The target is the signal recognition particle 19 kDa protein from a Thermoplasmatales archaeon.

Target sequence: MREEQRYVLWPVYFDRRATRKQGRRVAREQAVPNPRTDEVLRAARKAGLEAEKQEKAAYPGRWWQREGRILVETEQSKTDIIHAVAQHLAKSRES

Starting nanobody, numbered sequentially along the chain: QVQLVESGGGLVQAGGSLRLSCAASGYLDDYLAVGWFRQAPGKEREGVAAMLTYSGSTLYADSVKGRFTISRDKGKNTVYLQMDSLKPEDTATYYCAAARIDDNGGLEVHWGQGTQVTVSS

Predicted complex (target, then binder):
Amino acid sequence: MREEQRYVLWPVYFDRRATRKQGRRVAREQAVPNPRTDEVLRAARKAGLEAEKQEKAAYPGRWWQREGRILVETEQSKTDIIHAVAQHLAKSRES
Amino acid sequence: QVQLVESGGGLVQAGGSLRLSCAASGYLDDYLAVGWFRQAPGKEREGVAAMLTYSGSTLYADSVKGRFTISRDKGKNTVYLQMDSLKPEDTATYYCAAARIDDNGGLEVHWGQGTQVTVSS
């Protein structure tokens, strides 16, 4: 049984406008333009993940992340949850 | 690693203007965001203005909104802070910064040496 882990997901992980060096973590074809933190949160929850938005727990320099970031607690790998979230995020944009 | 060098600080009368520049040795478009922070003696360093590199989206502290403008010149790999209607409370050391997401999902921030801005009444 994999131990439950807490991962940070940044909206830029899923942003088609960003290069991988700038922070994108999925293929451009699997990304969406301008993902919002609330959209990523909803996508994570639709993927069955225990997720919450982190606004105040930012470290020094949190100014950079005004919209916040998503914390996910899971037994799945970070790679697997990133792809699962991307799938649901893309699906939400289709409607 | 990027090296950042600020310039354009100095002494200015209240109501005046200054333009800060930040020259970078590394390619700033490889970073998530660039920005300006400031620190007055005895205070914590605080965010002033920031820009996402890939979108140009900007963010300002409430205390400077409408008076300060962040911009960049991609061709010169330079970030600017235009400071208008300066007040004595704007007195601080101003730091250029660039941020990226490290392999663990943490935020890594690179700082310049700082440039002093002093606003006299």

All structures and binding outcomes here are computed predictions, and none comes from an experiment.

The first candidate combines L32->Y in the binder's CDR1 with L52->R in CDR2, and the modelled interface improves. L32 touches the target's V12; the larger tyrosine keeps that contact, reaches W10 and hydrogen-bonds to E67. L52 has no stable partner, whereas arginine forms a salt bridge with E67. The binder's I101 loses the target's Y13, but polar partners for the glutamate plausibly outweigh this. Both substitutions enter the running best, and their shares of the gain cannot be separated.

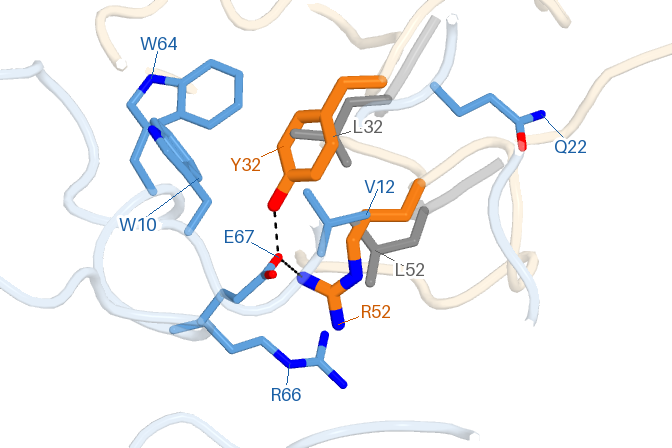
L32->Y and L52->R near target W10, V12 and E67, with old side chains gray, new ones orange and target residues blue. Dashes in these pictures mark polar contacts in a single prediction; a bond that most other predictions lack is treated as absent in the text.

With Y32->R and the CDR3 substitution L107->F, the modelled interface deteriorates sharply. Arginine forms a salt bridge with the target's E67 but gives up the tyrosine's contacts with W10 and V12. F107 keeps the leucine's target partners, W10 and W64, and adds Q65, while the binder's T53 gains a hydrogen bond to Q22. These additions may be poor compensation for the lost ring at position 32.

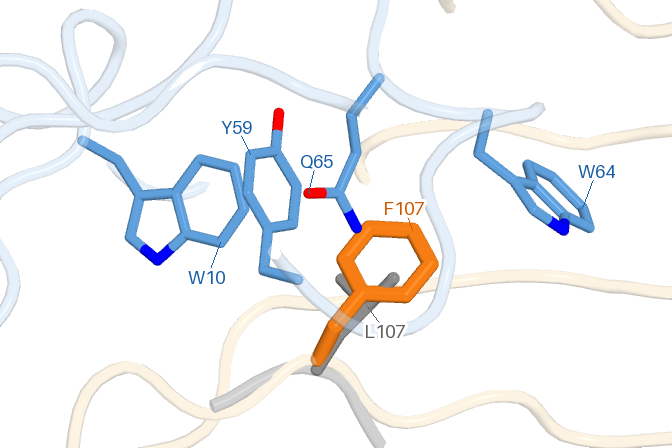
L107->F beside target W10, W64 and Q65.

Pairing Y32->L with T53->P in CDR2 causes a large deterioration. The restored leucine reaches only V12 on the target, losing W10 and E67. T53 merely grazes the target's Q22, and proline makes no lasting contact, though it could constrain the loop. The target's W64 also exchanges the binder's L107 for V109. Tyrosine stays at position 32.

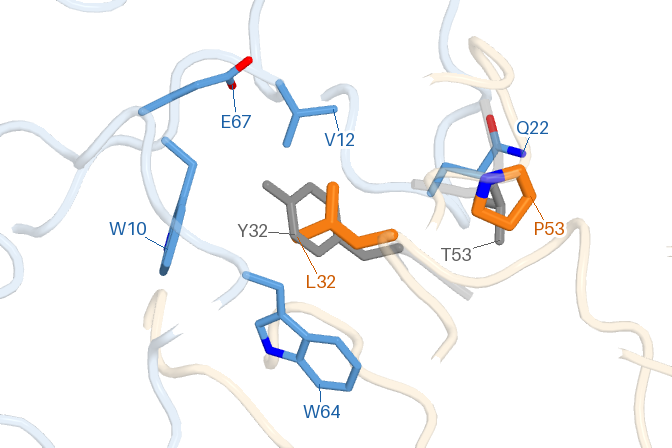
Y32->L and T53->P near target W10, V12 and E67.

Y32->R is next combined with S55->D in CDR2, and the modelled interface becomes much worse. This time R32 hydrogen-bonds to the target's Q65 and the backbone of W64, in place of the tyrosine's contacts. D55 turns a faint contact with target R17 into a salt bridge, but the binder's R52 now lies near R17 too. Repulsion between these arginines and the missing aromatic ring are both possible costs.

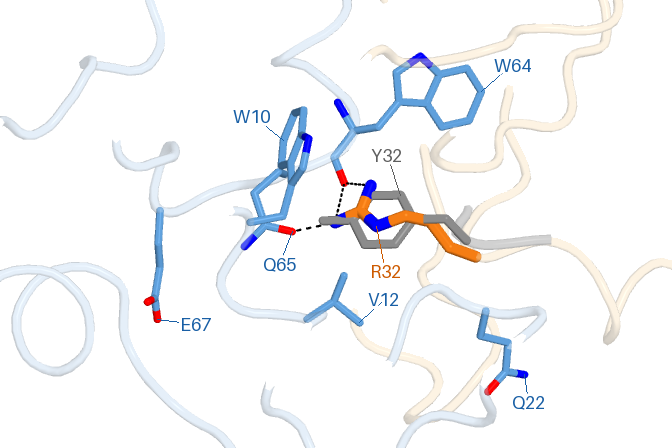
Y32->R near target V12, W64 and Q65.

The CDR2 substitutions R52->W and Y54->F leave the modelled interface essentially unchanged. Tryptophan trades the salt bridge to E67 for contact with the target's W64 and R66. F54 retains the tyrosine's contacts with target V12, D15, R17 and A18, losing only Q22, which suggests that the ring matters more than the hydroxyl. Elsewhere, the binder's V109 gains W64 and its L59 loses R66. Neither substitution is carried forward.

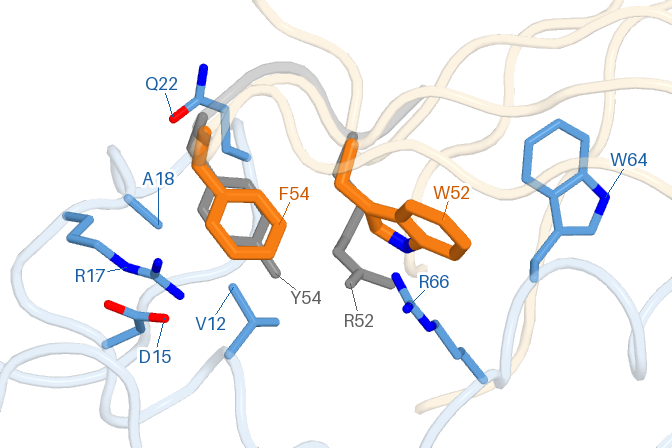
Y54->F and R52->W near target V12, R17, A18, W64 and R66.

When A50->S in CDR2 accompanies I101->F in CDR3, the modelled interface deteriorates. Serine lies against the target's W63, as alanine does, and phenylalanine adds V12 and G23 to the isoleucine's contact with W10. The contacts offer no clear explanation, although a hydroxyl may be less suited than a methyl group to the tryptophan surface. The pair is discarded.

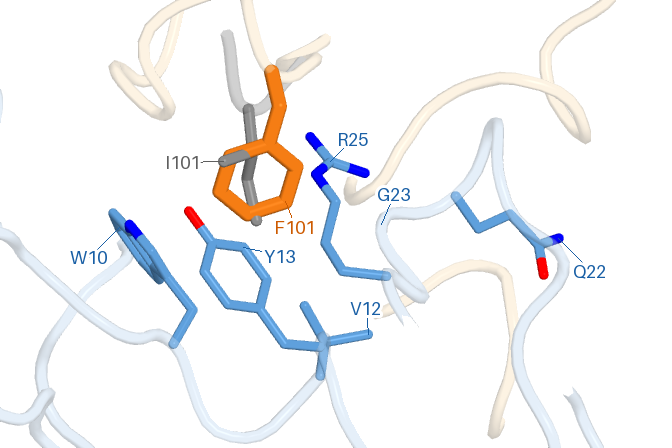
I101->F near target W10, V12 and G23.

A steep deterioration follows Y32->G together with L59->M in CDR2. Methionine preserves the leucine's contacts with target W63 and R66. Glycine, having no side chain, loses W10, V12 and E67 and only brushes Q22, and the binder's L107 also leaves W10. The vacated space at position 32 is the likelier cause, and the running best stands.

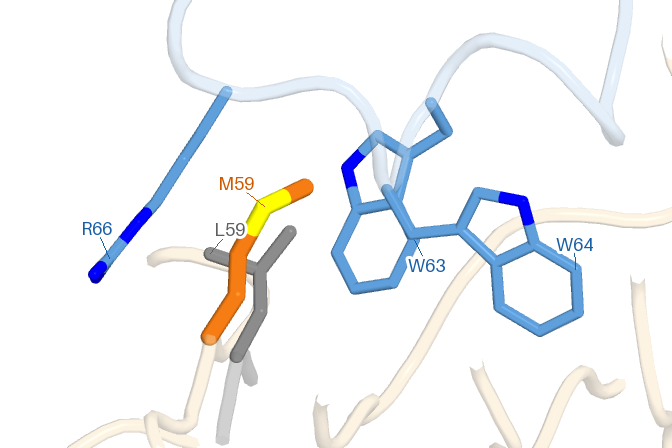
L59->M beside target W63, W64 and R66.

The next candidate carries S55->R and, in CDR3, N104->Q, and its modelled interface deteriorates. Where serine hardly meets the target's R17, arginine lies against it and forms a salt bridge with E67. The two neighbouring positive charges may cost more than that bridge returns. Position 104 stays at the fringe of target V8 and K78 with either amide. Neither change is kept.

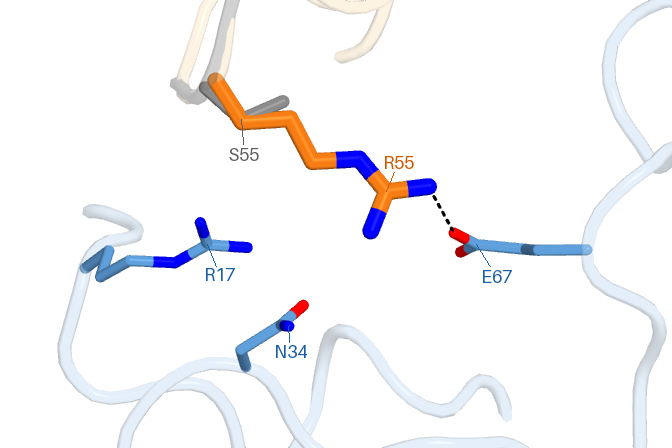
S55->R near target R17 and E67.

Y54->L with S55->N makes the modelled interface worse. Leucine holds the target's R17 and A18 but loses the tyrosine's contacts with V12, D15 and Q22. N55, like serine, only skims R17. A branched aliphatic group at position 54 apparently covers this patch less well than a flat ring, so the tyrosine remains.

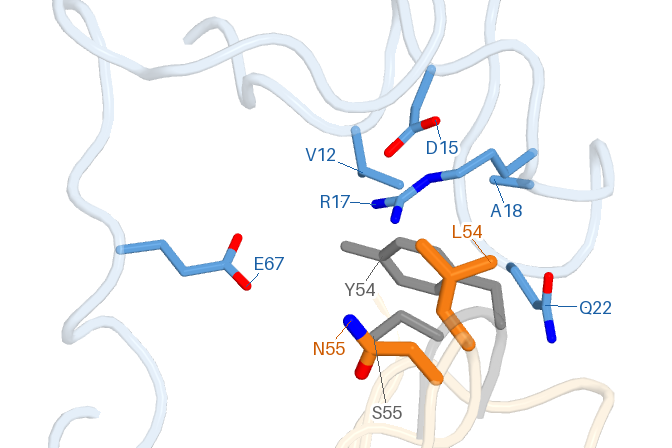
Y54->L and S55->N near target V12, D15, R17, A18 and Q22.

Introducing S57->D in CDR2 and G105->D in CDR3 improves the modelled interface. G105 offers only a backbone hydrogen bond to the target's W10. Aspartate keeps it, rests against V8 and Y13, hydrogen-bonds to Y13 and forms salt bridges with R25 and K78. D57 comes just within reach of target R17, where serine has no regular partner. The binder's I101 regains Y13 and V109 meets W64, while R52 loses its bridge to E67. A carboxylate between basic target residues is the most plausible source of the gain, and both substitutions join the running best.

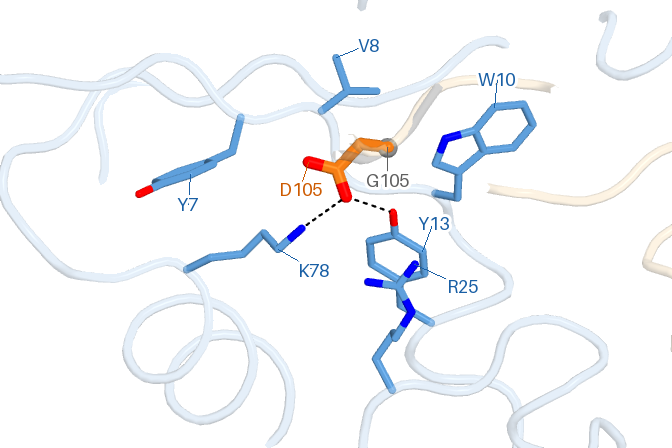
G105->D among target V8, W10, Y13, R25 and K78.

With G106->E and E108->K, both in CDR3, the modelled interface improves. G106 lightly touches the target's W10, but glutamate has no persistent target contact, and neither residue at position 108 has one. Direct contacts therefore do not explain the result; an effect on loop shape is one possibility. This candidate becomes the running best.

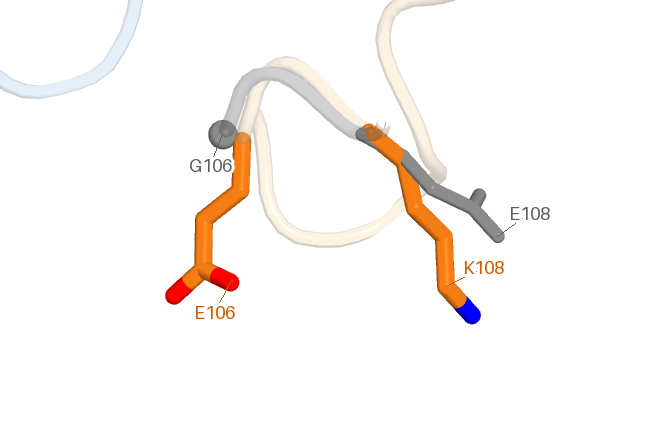
G106->E and E108->K, with no target residue close enough to be drawn.

Under Y54->N and I101->L, the modelled interface deteriorates markedly. Asparagine keeps target A18 and hydrogen-bonds to D15, but abandons V12, R17 and Q22. Leucine keeps W10 while losing the isoleucine's contact with Y13 and its backbone hydrogen bond to R25. The binder's T53 gains a hydrogen bond to Q22, yet R52, D102 and D103 lose theirs to target W64, R25 and K78, respectively. Both loops seem to sit less securely, and the pair is dropped.

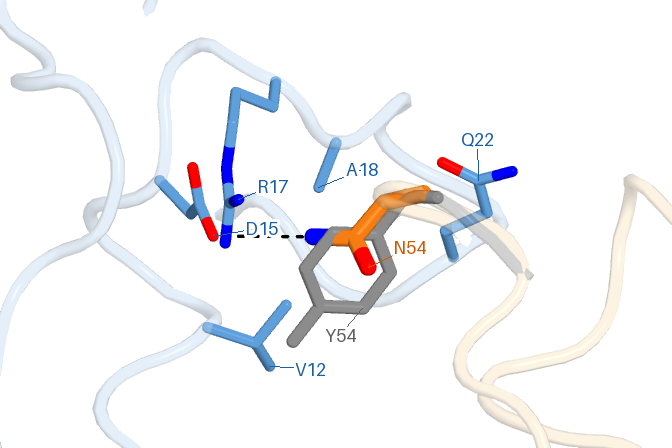
Y54->N near target D15, R17 and A18.

Y32->W and L59->V together produce a deterioration. In the current running best, Y32 lies against the target's V12 and Q65; tryptophan keeps both and adds W10 and W64. Valine still reaches target W63 and R66, as leucine does. The contacts do not account for the decline, though the indole could be too bulky or the valine too short. Neither is adopted.

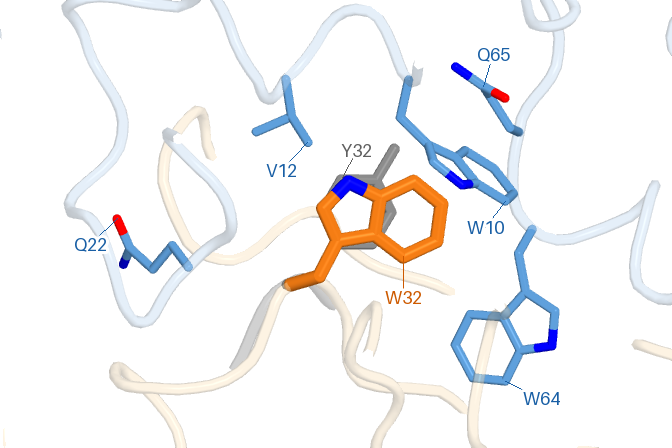
Y32->W near target W10, V12, W64 and Q65.

Combining S55->T with D105->N makes the modelled interface far worse. Threonine, like serine, scarcely reaches the target's R17. Asparagine keeps contact with V8 and hydrogen bonds to W10 and Y13, but the salt bridge to K78 becomes a neutral hydrogen bond. It also nestles less closely against Y13 and K78, and the binder's I101 loses Y13. Since the amide resembles aspartate in shape, the missing charge is a likely cause, although T55 may contribute. D105 stays.

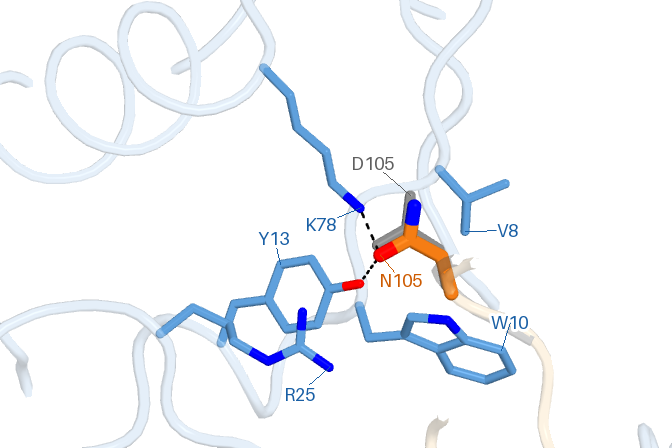
D105->N among target V8, W10, Y13 and K78.

For G35->F in CDR1 with S55->A, the deterioration is large. Phenylalanine lies against the target's W64, which glycine only approaches, and the binder's L59 gains W64 as well. However, binder A33 loses W64, F37 loses W63, and R52 loses its hydrogen bond to the W64 backbone and sits near the like-charged R17. A55 remains as marginal to R17 as serine. The new ring probably crowds the space that receives the target's tryptophans, and the running best is retained.

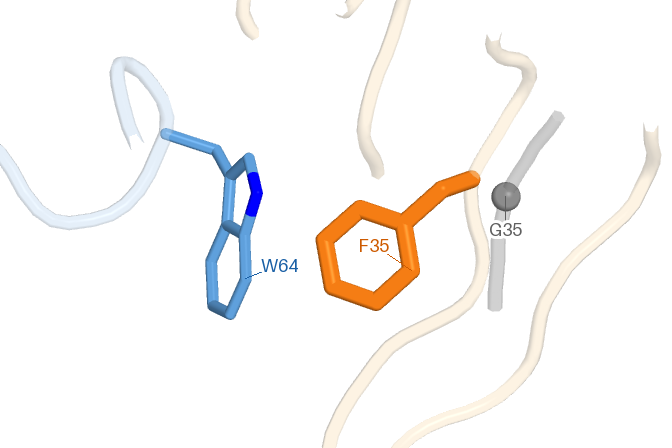
G35->F beside target W64.

With Y31->H in CDR1 and Y54->M, the modelled interface deteriorates strongly. Position 31 has only a glancing contact with the target's Q22 in either form. Methionine keeps V12, R17 and A18 but loses Q22. The binder's R52 also loses its hydrogen bond to the W64 backbone, and D105 fits less closely against K78. These modest changes only partly explain so large a decline, although a flexible chain may replace the ring poorly. Both substitutions are rejected.

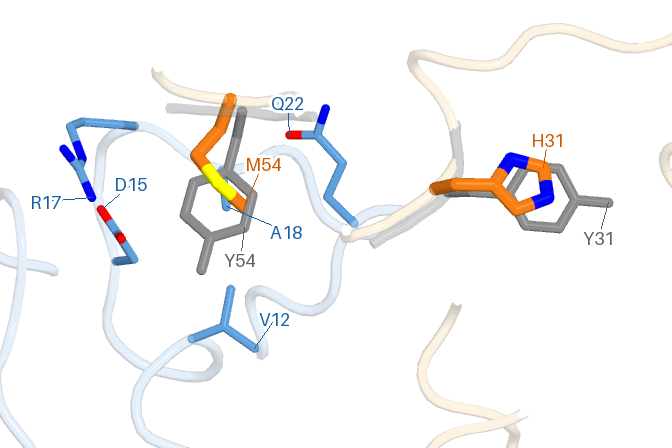
Y54->M and Y31->H near target V12, R17, A18 and Q22.

The best design overall carries L32->Y, L52->R, S57->D, G105->D, G106->E and E108->K. Its modelled interface is greatly improved over the start and is predicted with confidence.

Final sequence: QVQLVESGGGLVQAGGSLRLSCAASGYLDDYYAVGWFRQAPGKEREGVAAMRTYSGDTLYADSVKGRFTISRDKGKNTVYLQMDSLKPEDTATYYCAAARIDDNDELKVHWGQGTQVTVSS

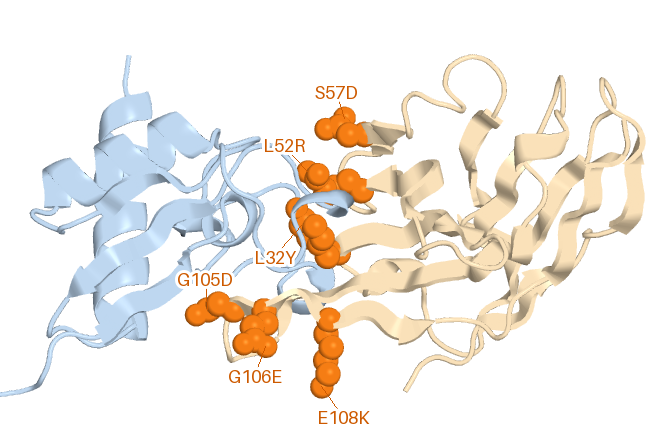
The whole final complex, with the target pale blue, the binder pale orange and side chains that differ from the start as orange spheres.

For this target, the predictions favor a nonpolar cradle for W63 and W64, built from the binder's A33, F37, A50, L59, A97, A99, L107 and V109, with position 35 left small. They favor tyrosine at binder position 32, beside target V12, and an aromatic ring at 54, across V12, R17 and A18. In CDR3, they favor isoleucine at 101 against W10 and Y13 and a negative charge at 105 beside K78, supported by backbone hydrogen bonds to W10, R25 and K78. Binder D30 and R52 complement target K21 and E67, although tryptophan at 52 appears tolerable alongside F54.

The predictions disfavor replacing Y32, losing the ring at 54, neutralizing D105, adding bulk at 35 and bringing positive charge close to the target's R17. No candidate that replaces S55 improves, either. Because every substitution is made alongside another, these preferences are inferences, best supported where several variants agree. Extra contacts alone do not reliably improve the modelled interface.